The starting design is an antibody Fv set against a largely helical patch of a DUF4332 domain-containing protein from a candidate division KSB1 bacterium.

Target: MIMSKEPYHELINLGLGKRYAELLKATGVASVPELAERHPENLHLCLVVTNEEKKLVRKLPTLSKVAAWVEQARNSLTA

Starting Fv: VH: EVKLLESGPGLVAPSESLSITCTISGFSLTDYYISWIRQPPGKGLEWLGVIVDNGFTAFNSLFKSRLSITRDNSKSQVFLEMDSLQTDDTAMYYCAKQSLLKGESYWGQGTSVTVSS VL: EIVMTQSPKFMSTSIGDRVNITCKATQNVDDELTWYQQKPGQSPQALIFLATSRATGVPARFTGSGSGTDFTLTINNVKSEDLADYFCLQSFGPQRTFGSGTKLEIK

Modelled complex:
């Protein structure tokens, strides 16, 4: 696991990238445990609404991508 | 088992407000979102809005100035309120639990609302 | 707002036929498309989710295809119980949008 000086290093270590990690933080998700606790469909809706206001990413994540992020977070906590 | 049941006023006068209650069972509102949809007689489906598990809401932009969605988690109820009804708001109103990643879609039977003098 | 344009609006077919119903989105919705069936007097039921996956209990003769902006529901070997209205739903943007609908009649 590569530690970063970015504020959301756990999420970057999952491979999300800086901008998606910033978007997740704007919805209240800043760590792997917080991501793992989210219901993917609800989180996706929150991300879409948040980005409409804040314009943090040019391409919104798909519902399938968000579901994969949540599953990846859950697997990292149980491995 | 998952169940949803809409309860509304039936008949509403023009310019008045509509309030519909969706009573749910078989799941927790803290775990799933609830959508509101309507269907005018003989016409297609119109998405109205949604309330998610943390209480966040989103609305169809055509209706958002007139809509409010709230809930009471302890009573397992979700509420739709719509102001300033007109005759073209006559429709069957549904609440639904959708789990699009699992291909699950549970709809209430609907409640008919007629806007007429 | 993402508009979903559905074709045809009406279709009359015979038992055993193959039917294609299309939805076109005004912008990319990736695979975030669900197909619904609404039989007369009933609430809608999901047929296909994520553009191509069949919901539990849906017969294999229903298939979904497409991604991005162009989507198709195919009904193979049409049966009398397939008499219904069919709708697509996009769930990509903050505004969820139903397609205009297709009424399928059986000759």
């Amino acid at each position: 696991m590569i530690m970063s000086k970015e504020p959301y290093h756990e999420l970057i270590n999952l491979g999300l990238g800086k901008r998606y990690a910033e978007l997740l933080k704007a919805t209240g998700v800043a760590s792997v445990p917080e991501l793992a606790e989210r219901h993917p469909e609800n989180l996706h809706l929150c991300l879409v609404v948040t980005n409409e206001e804040k314009k943090l990413v040019r391409k919104l994540p798909t519902l399938s991508k968000v579901a994969a992020w949540v599953e990846q977070a859950r697997n990292s906590l149980t491995a | 088992e998952v169940k949803l049941l809409e309860s509304g006023p039936g008949l509403v006068a023009p310019s008045e407000s509509l309030s519909i209650t969706c009573t749910i069972s078989g799941f927790s509102l803290t775990d799933y979102y609830i959508s509101w949809i309507r269907q005018p007689p003989g016409k297609g489906l119109e998405w109205l809005g949604v309330i998610v598990d943390n209480g966040f809401t989103a609305f169809n932009s055509l209706f958002k100035s007139r809509l409010s969605i709230t809930r009471d988690n302890s009573k397992s109820q979700v509420f739709l309120e719509m102001d300033s009804l007109q005759t073209d708001d006559t429709a069957m109103y549904y609440c639904a639990k959708q789990s699009l990643l699992k291909g699950e879609s549970y709809w209430g039977q609907g409640t008919s609302v007629t806007v007429s003098s | 707002e993402i508009v979903m344009t559905q074709s045809p609006k009406f279709m009359s077919t015979s038992i055993g036929d193959r039917v294609n119903i299309t939805c076109k989105a005004t912008q990319n919705v990736d695979d975030e498309l669900t197909w619904y069936q609404q039989k007369p007097g009933q609430s809608p039921q999901a047929l296909i989710f994520l553009a191509t996956s069949r919901a539990t209990g849906v017969p294999a003769r229903f298939t979904g295809s497409g991604s991005g902006t162009d989507f198709t529901l195919t009904i193979n070997n049409v049966k009398s119980e397939d008499l219904a209205d069919y709708f697509c739903l996009q769930s990509f943007g903050p505004q969820r949008t139903f397609g205009s609908g297709t009424k399928l009649e059986i000759k």

Heavy-chain Tyr33, Asp53 and Leu100 gather around target Glu41 and Asn42, while heavy-chain Val50, Val52 and Phe56 cover target Leu45 and Val49 farther along that helix. Heavy-chain Leu101 reaches across to a second helix, where the light chain also meets target Thr62, Leu63 and Ser64. Numbering is sequential along each chain. All structures here are models, and all binding effects are predicted from them rather than measured.

## Step 1: position 100

In the heavy-chain L100V variant, predicted recognition of the target is about the same. Valine trades leucine's contact with target Glu41 for one with Leu63 but keeps the backbone hydrogen bond to Glu41, which may matter more than the side chain. The starting design remains the incumbent, the best so far.

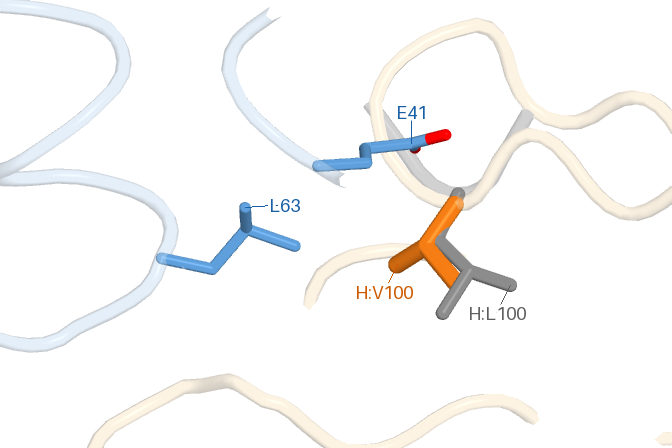
Heavy-chain L100V, with the old side chain gray, the new one orange, and target Glu41 and Leu63 blue. In every panel, a dashed line is a polar contact in that particular model; the text counts only contacts that most of the models share.

## Step 2: two tyrosines

With heavy-chain V52Y and light-chain E32Y, predicted affinity falls far below the incumbent's. The valine rests on target Leu45, and the glutamate hydrogen-bonds to the backbone of target Leu63. Either ring might crowd its site, but the variant cannot be placed reliably enough to tell.

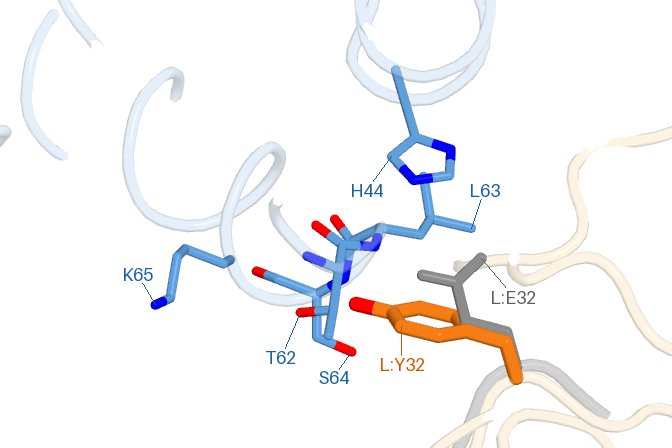
Light-chain E32Y overlaid on the earlier pose, near target Thr62, Leu63 and Ser64.

## Step 3: neighbours in CDR-H1

If heavy-chain D31S and Y32N go ahead, the incumbent is expected to remain much the better binder. Both original residues only graze target Asn42, the aspartate also brushing His39. Such slight contacts do not explain the loss, and the variant's pose is uncertain.

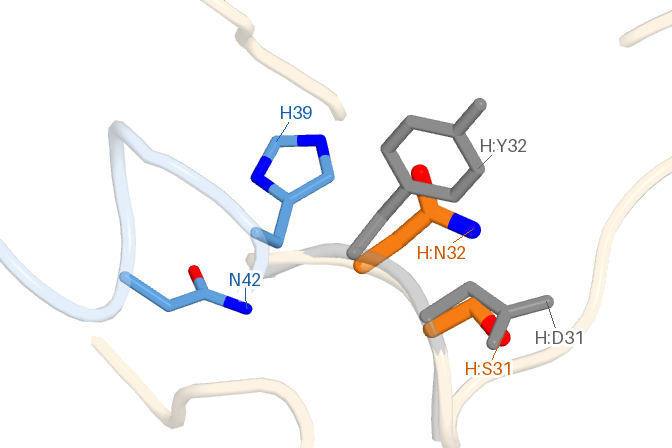
Heavy-chain D31S and Y32N overlaid on the earlier pose, near target His39 and Asn42.

## Step 4: an acid in CDR-H3

If heavy-chain L101D is tested, it is predicted to come out behind the incumbent. Leucine nestles among target Pro40, Glu41, Leu63 and Ala67. The variant has no dependable pose, but a carboxylate plausibly suits neither this mostly nonpolar patch nor the nearby glutamate.

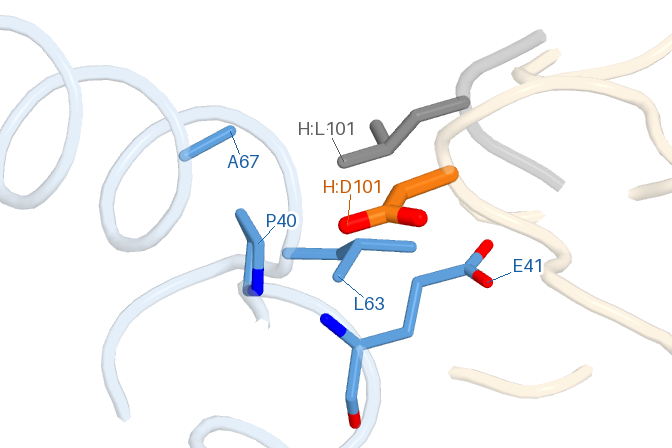
Heavy-chain L101D overlaid on the earlier pose, among target Pro40, Glu41, Leu63 and Ala67.

## Step 5: positions 33 and 50

If the binder takes on heavy-chain Y33F and V50I, its modelled engagement is roughly preserved. The ring shifts from target Glu41 and Asn42 to Leu45, which isoleucine touches as valine does. Light-chain Asp31 loses its hydrogen bond to target Ser64. The tyrosine hydroxyl seems dispensable in this pairing, but neither substitution is kept.

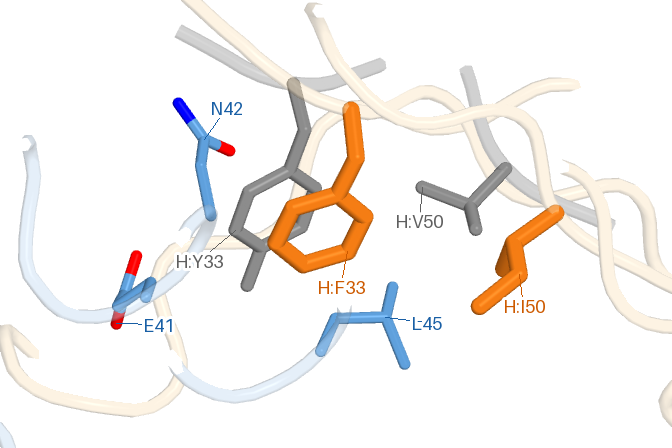
Heavy-chain Y33F and V50I with target Glu41, Asn42 and Leu45.

## Step 6: CDR-L3

In the light-chain F92R and P94S variant, predicted recognition is poorer. The phenylalanine skims target His44, Val48, Leu60 and Thr62, and the proline lies against Val48. Added polarity or a looser loop could be responsible, though there is no trustworthy pose to check.

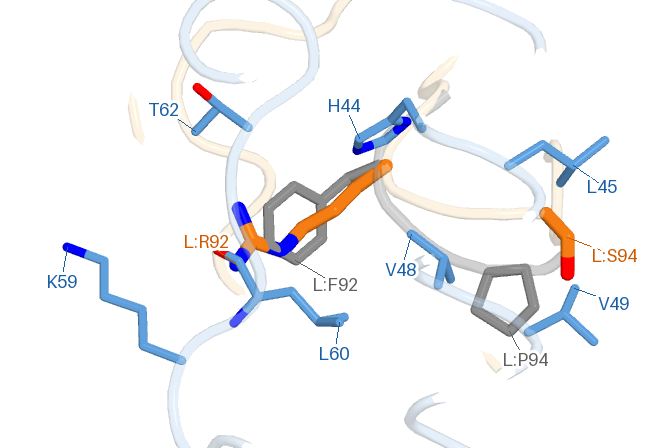
Light-chain F92R and P94S overlaid on the earlier pose, near target His44, Val48, Leu60 and Thr62.

## Step 7: position 53

With heavy-chain D53T, computed affinity drops sharply. Aspartate sits against target Asn42 and hydrogen-bonds to it, whereas the variant finds no convincing placement. Since this substitution comes alone, it suggests that threonine's hydroxyl is a poor stand-in for the carboxylate.

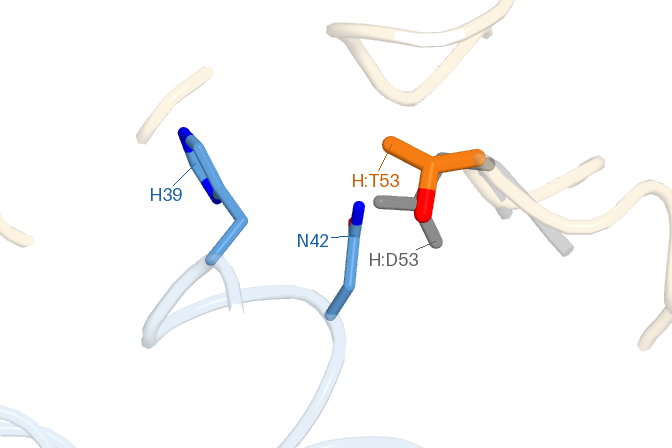
Heavy-chain D53T overlaid on the earlier pose, near target His39 and Asn42.

## Step 8: positions 31 and 101

If heavy-chain D31E and L101R go ahead, the incumbent is predicted to bind far better than the variant. The aspartate hardly reaches the target, so suspicion falls on replacing leucine with a long, charged chain beside target Leu63 and Ala67. The pose is unresolved, and this step cannot separate the two effects.

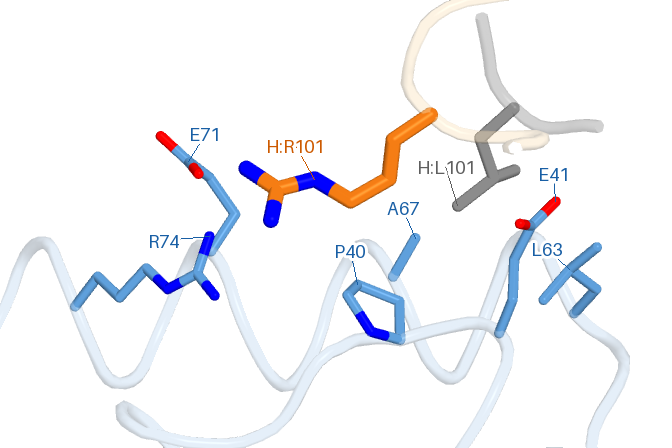
Heavy-chain L101R overlaid on the earlier pose, near target Pro40, Glu41, Leu63 and Ala67.

## Step 9: position 56

If heavy-chain F56R is tested, it is expected to come out far ahead of the incumbent. Phenylalanine simply leans on target Val49. Arginine keeps that contact and adds a hydrogen bond to target Thr50 and a salt bridge to Glu53. Its aliphatic stem and charged tip seem well matched to a nonpolar surface with an acidic edge.

Elsewhere, heavy-chain Tyr33 gains a hydrogen bond to target Glu41 and light-chain Glu32 gains one to the target Ser64 backbone, while light-chain Pro94 leaves target Val48. This variant becomes the incumbent.

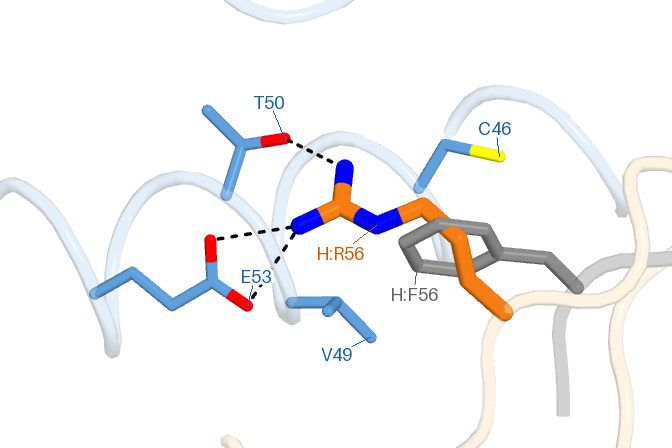
Heavy-chain F56R with target Val49, Thr50 and Glu53.

## Step 10: positions 31 and 52

If the binder takes on heavy-chain D31E and V52L, its engagement is predicted to improve. Glutamate keeps aspartate's backbone hydrogen bond to target Asn42. Valine now touches target Asn42, Leu45 and Cys46, and leucine retains the last two. Heavy-chain Tyr33 loses its bond to target Glu41. These contacts do not explain the gain, but both substitutions carry forward.

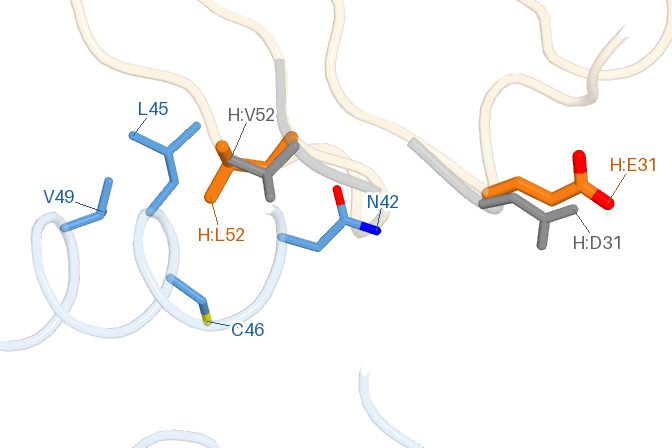
Heavy-chain D31E and V52L with target Asn42, Leu45, Cys46 and Val49.

## Step 11: positions 58 and 100

In the heavy-chain A58L and L100H variant, modelled recognition is better. Alanine scarcely reaches target Val49, whereas the longer leucine settles on Val48. Histidine preserves the backbone bond to target Glu41. Among other shifts, heavy-chain Leu52 picks up target Val49, and light-chain Glu32 adds a bond to target Ser64. Broader nonpolar coverage may help, though neither substitution can be credited alone. Both join the incumbent.

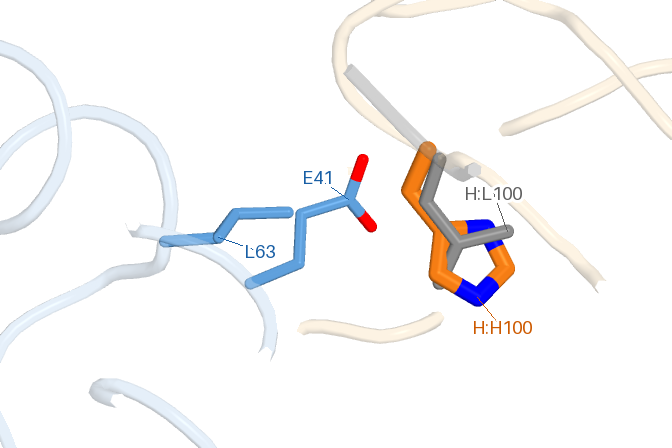
Heavy-chain L100H with target Glu41 and Leu63.

## Step 12: positions 32 and 56

With heavy-chain Y32D and R56Y, predicted affinity is greatly diminished. Heavy-chain Tyr32 now lies on target His39 and Glu41 and hydrogen-bonds to the latter; aspartate bonds to Asn42 instead. The new tyrosine keeps arginine's contact with target Val49 but forfeits the Glu53 salt bridge. Either loss could contribute.

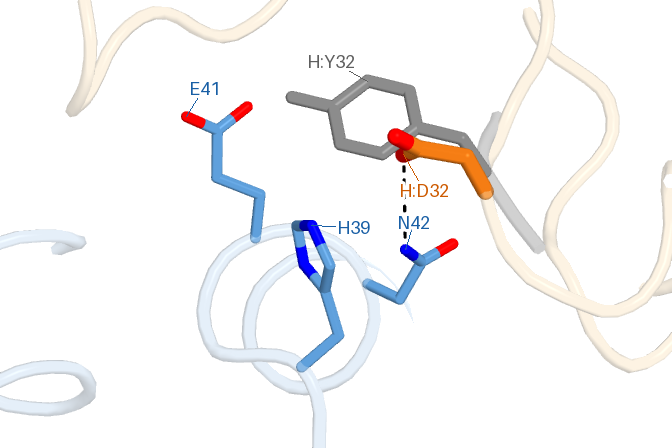
Heavy-chain Y32D with target His39, Glu41 and Asn42.

## Step 13: two asparagines

If heavy-chain Y33N and S99N go ahead, the incumbent is expected to be by far the stronger binder. The first gives up packing against target Glu41 and Leu45 for contact with Asn42, and the second loses serine's hydrogen bond to Glu41. Heavy-chain Tyr32 also releases that glutamate. New contacts to it, including a salt bridge from light-chain Arg96, apparently fail to compensate.

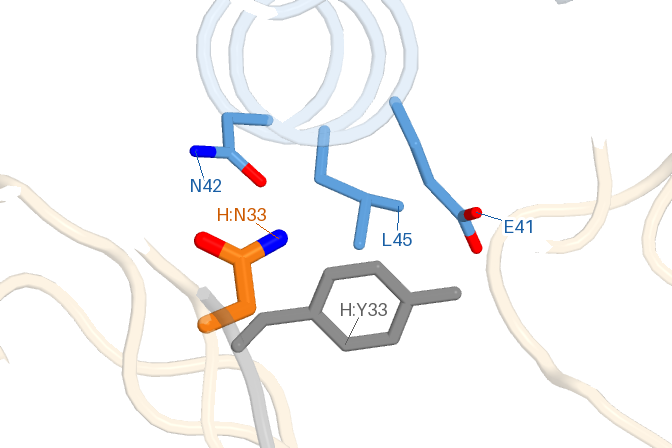
Heavy-chain Y33N with target Glu41, Asn42 and Leu45.

## Step 14: positions 33 and 92

If heavy-chain Y33N is tested with light-chain F92Y, the pair is predicted to finish far behind the incumbent. Asparagine only brushes the surface that tyrosine covers, and heavy-chain Tyr32 loses target His39 and Glu41. The light-chain ring leaves target Thr62 and just grazes Lys59. Y33N is the common suspect in these two steps, though neither isolates it.

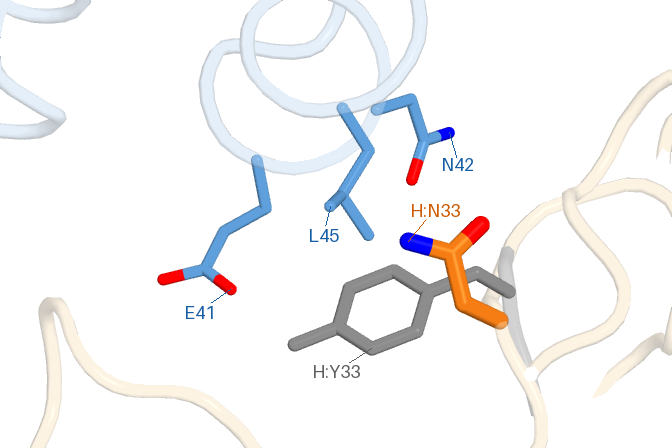
Heavy-chain Y33N beside target Glu41, Asn42 and Leu45.

## Step 15: positions 33 and 52

If the binder takes on heavy-chain Y33A and L52Y, its engagement is expected to be severely impaired. Alanine removes the ring covering target Glu41 and Leu45, while tyrosine adds bulk where leucine fits against Leu45, Cys46 and Val49. A gap beside a crowded spot is plausible, but no reliable pose confirms it.

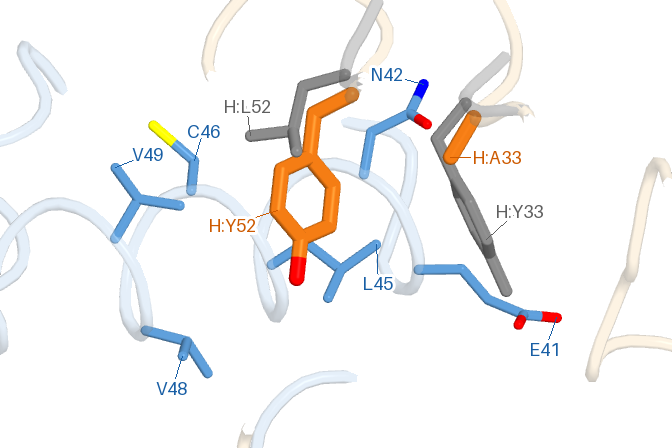
Heavy-chain Y33A and L52Y overlaid on the earlier pose, near target Glu41, Leu45, Cys46 and Val49.

## Step 16: CDR-H3 and CDR-L1

In the variant with heavy-chain L101V and light-chain E32L, predicted recognition is weaker. The shorter valine holds target Glu41 but loses Pro40, Leu63 and Ala67. The light-chain leucine still touches target Leu63, without glutamate's hydrogen bonds to it and Ser64. Lost reach and lost polar bonds may both count.

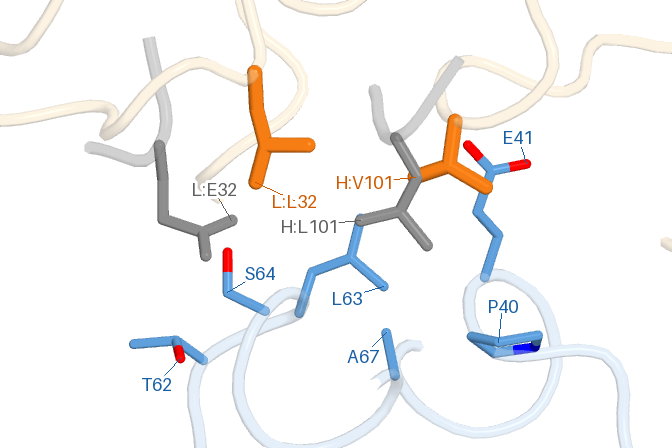
Heavy-chain L101V and light-chain E32L with target Pro40, Glu41, Leu63, Ser64 and Ala67.

## Step 17: positions 52 and 101

With heavy-chain L52F and L101Q, computed affinity is far below the incumbent's. A rigid ring replaces the leucine on target Leu45, Cys46 and Val49, and a polar amide replaces the one beside Leu63 and Ala67. Either could fit poorly, though the variant's placement is too uncertain to say.

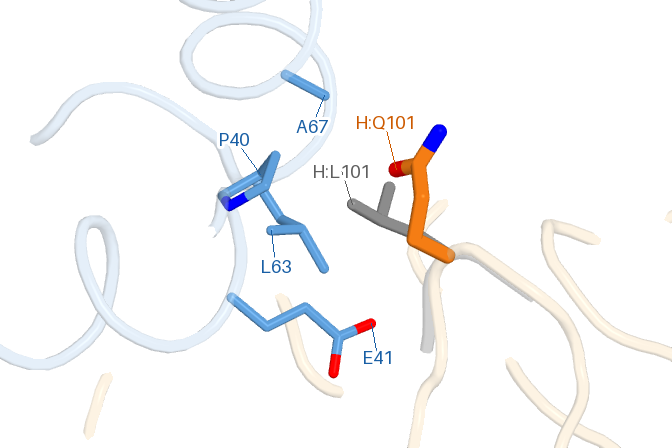
Heavy-chain L101Q with target Pro40, Glu41, Leu63 and Ala67.

## The resulting design

The overall best is the design from step 11, carrying heavy-chain D31E, V52L, F56R, A58L and L100H. It is predicted to bind far better than the start, with a confidently modelled interface.

Final Fv: VH: EVKLLESGPGLVAPSESLSITCTISGFSLTEYYISWIRQPPGKGLEWLGVILDNGRTLFNSLFKSRLSITRDNSKSQVFLEMDSLQTDDTAMYYCAKQSHLKGESYWGQGTSVTVSS VL: EIVMTQSPKFMSTSIGDRVNITCKATQNVDDELTWYQQKPGQSPQALIFLATSRATGVPARFTGSGSGTDFTLTINNVKSEDLADYFCLQSFGPQRTFGSGTKLEIK

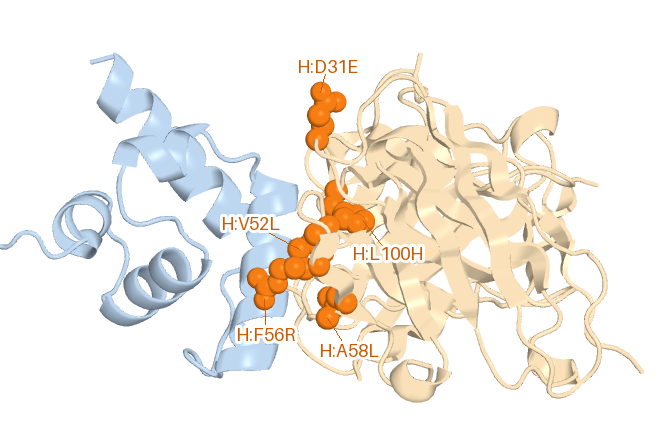
The final complex, with the target pale blue, the binder pale orange and the substituted side chains as orange spheres.

The predictions favor nonpolar packing bordered by well-placed polar groups. The clearest preferences, each from a lone substitution, are heavy-chain Arg56 reaching target Glu53, heavy-chain Asp53 bonding to target Asn42, and heavy-chain Leu101 filling the patch around target Pro40, Leu63 and Ala67.

Paired substitutions more tentatively favor aromatic rings at heavy-chain 32 and 33 and serine at heavy-chain 99 around target Glu41, leucines at heavy-chain 52 and 58 along target Leu45 to Val49, and light-chain Glu32 bonding to target Leu63 and Ser64. Heavy-chain 100 bonds through its backbone and tolerates several side chains.

The predictions argue against charged, polar or shorter residues at heavy-chain 101, aromatic bulk at heavy-chain 52, and small replacements for the two CDR-H1 rings.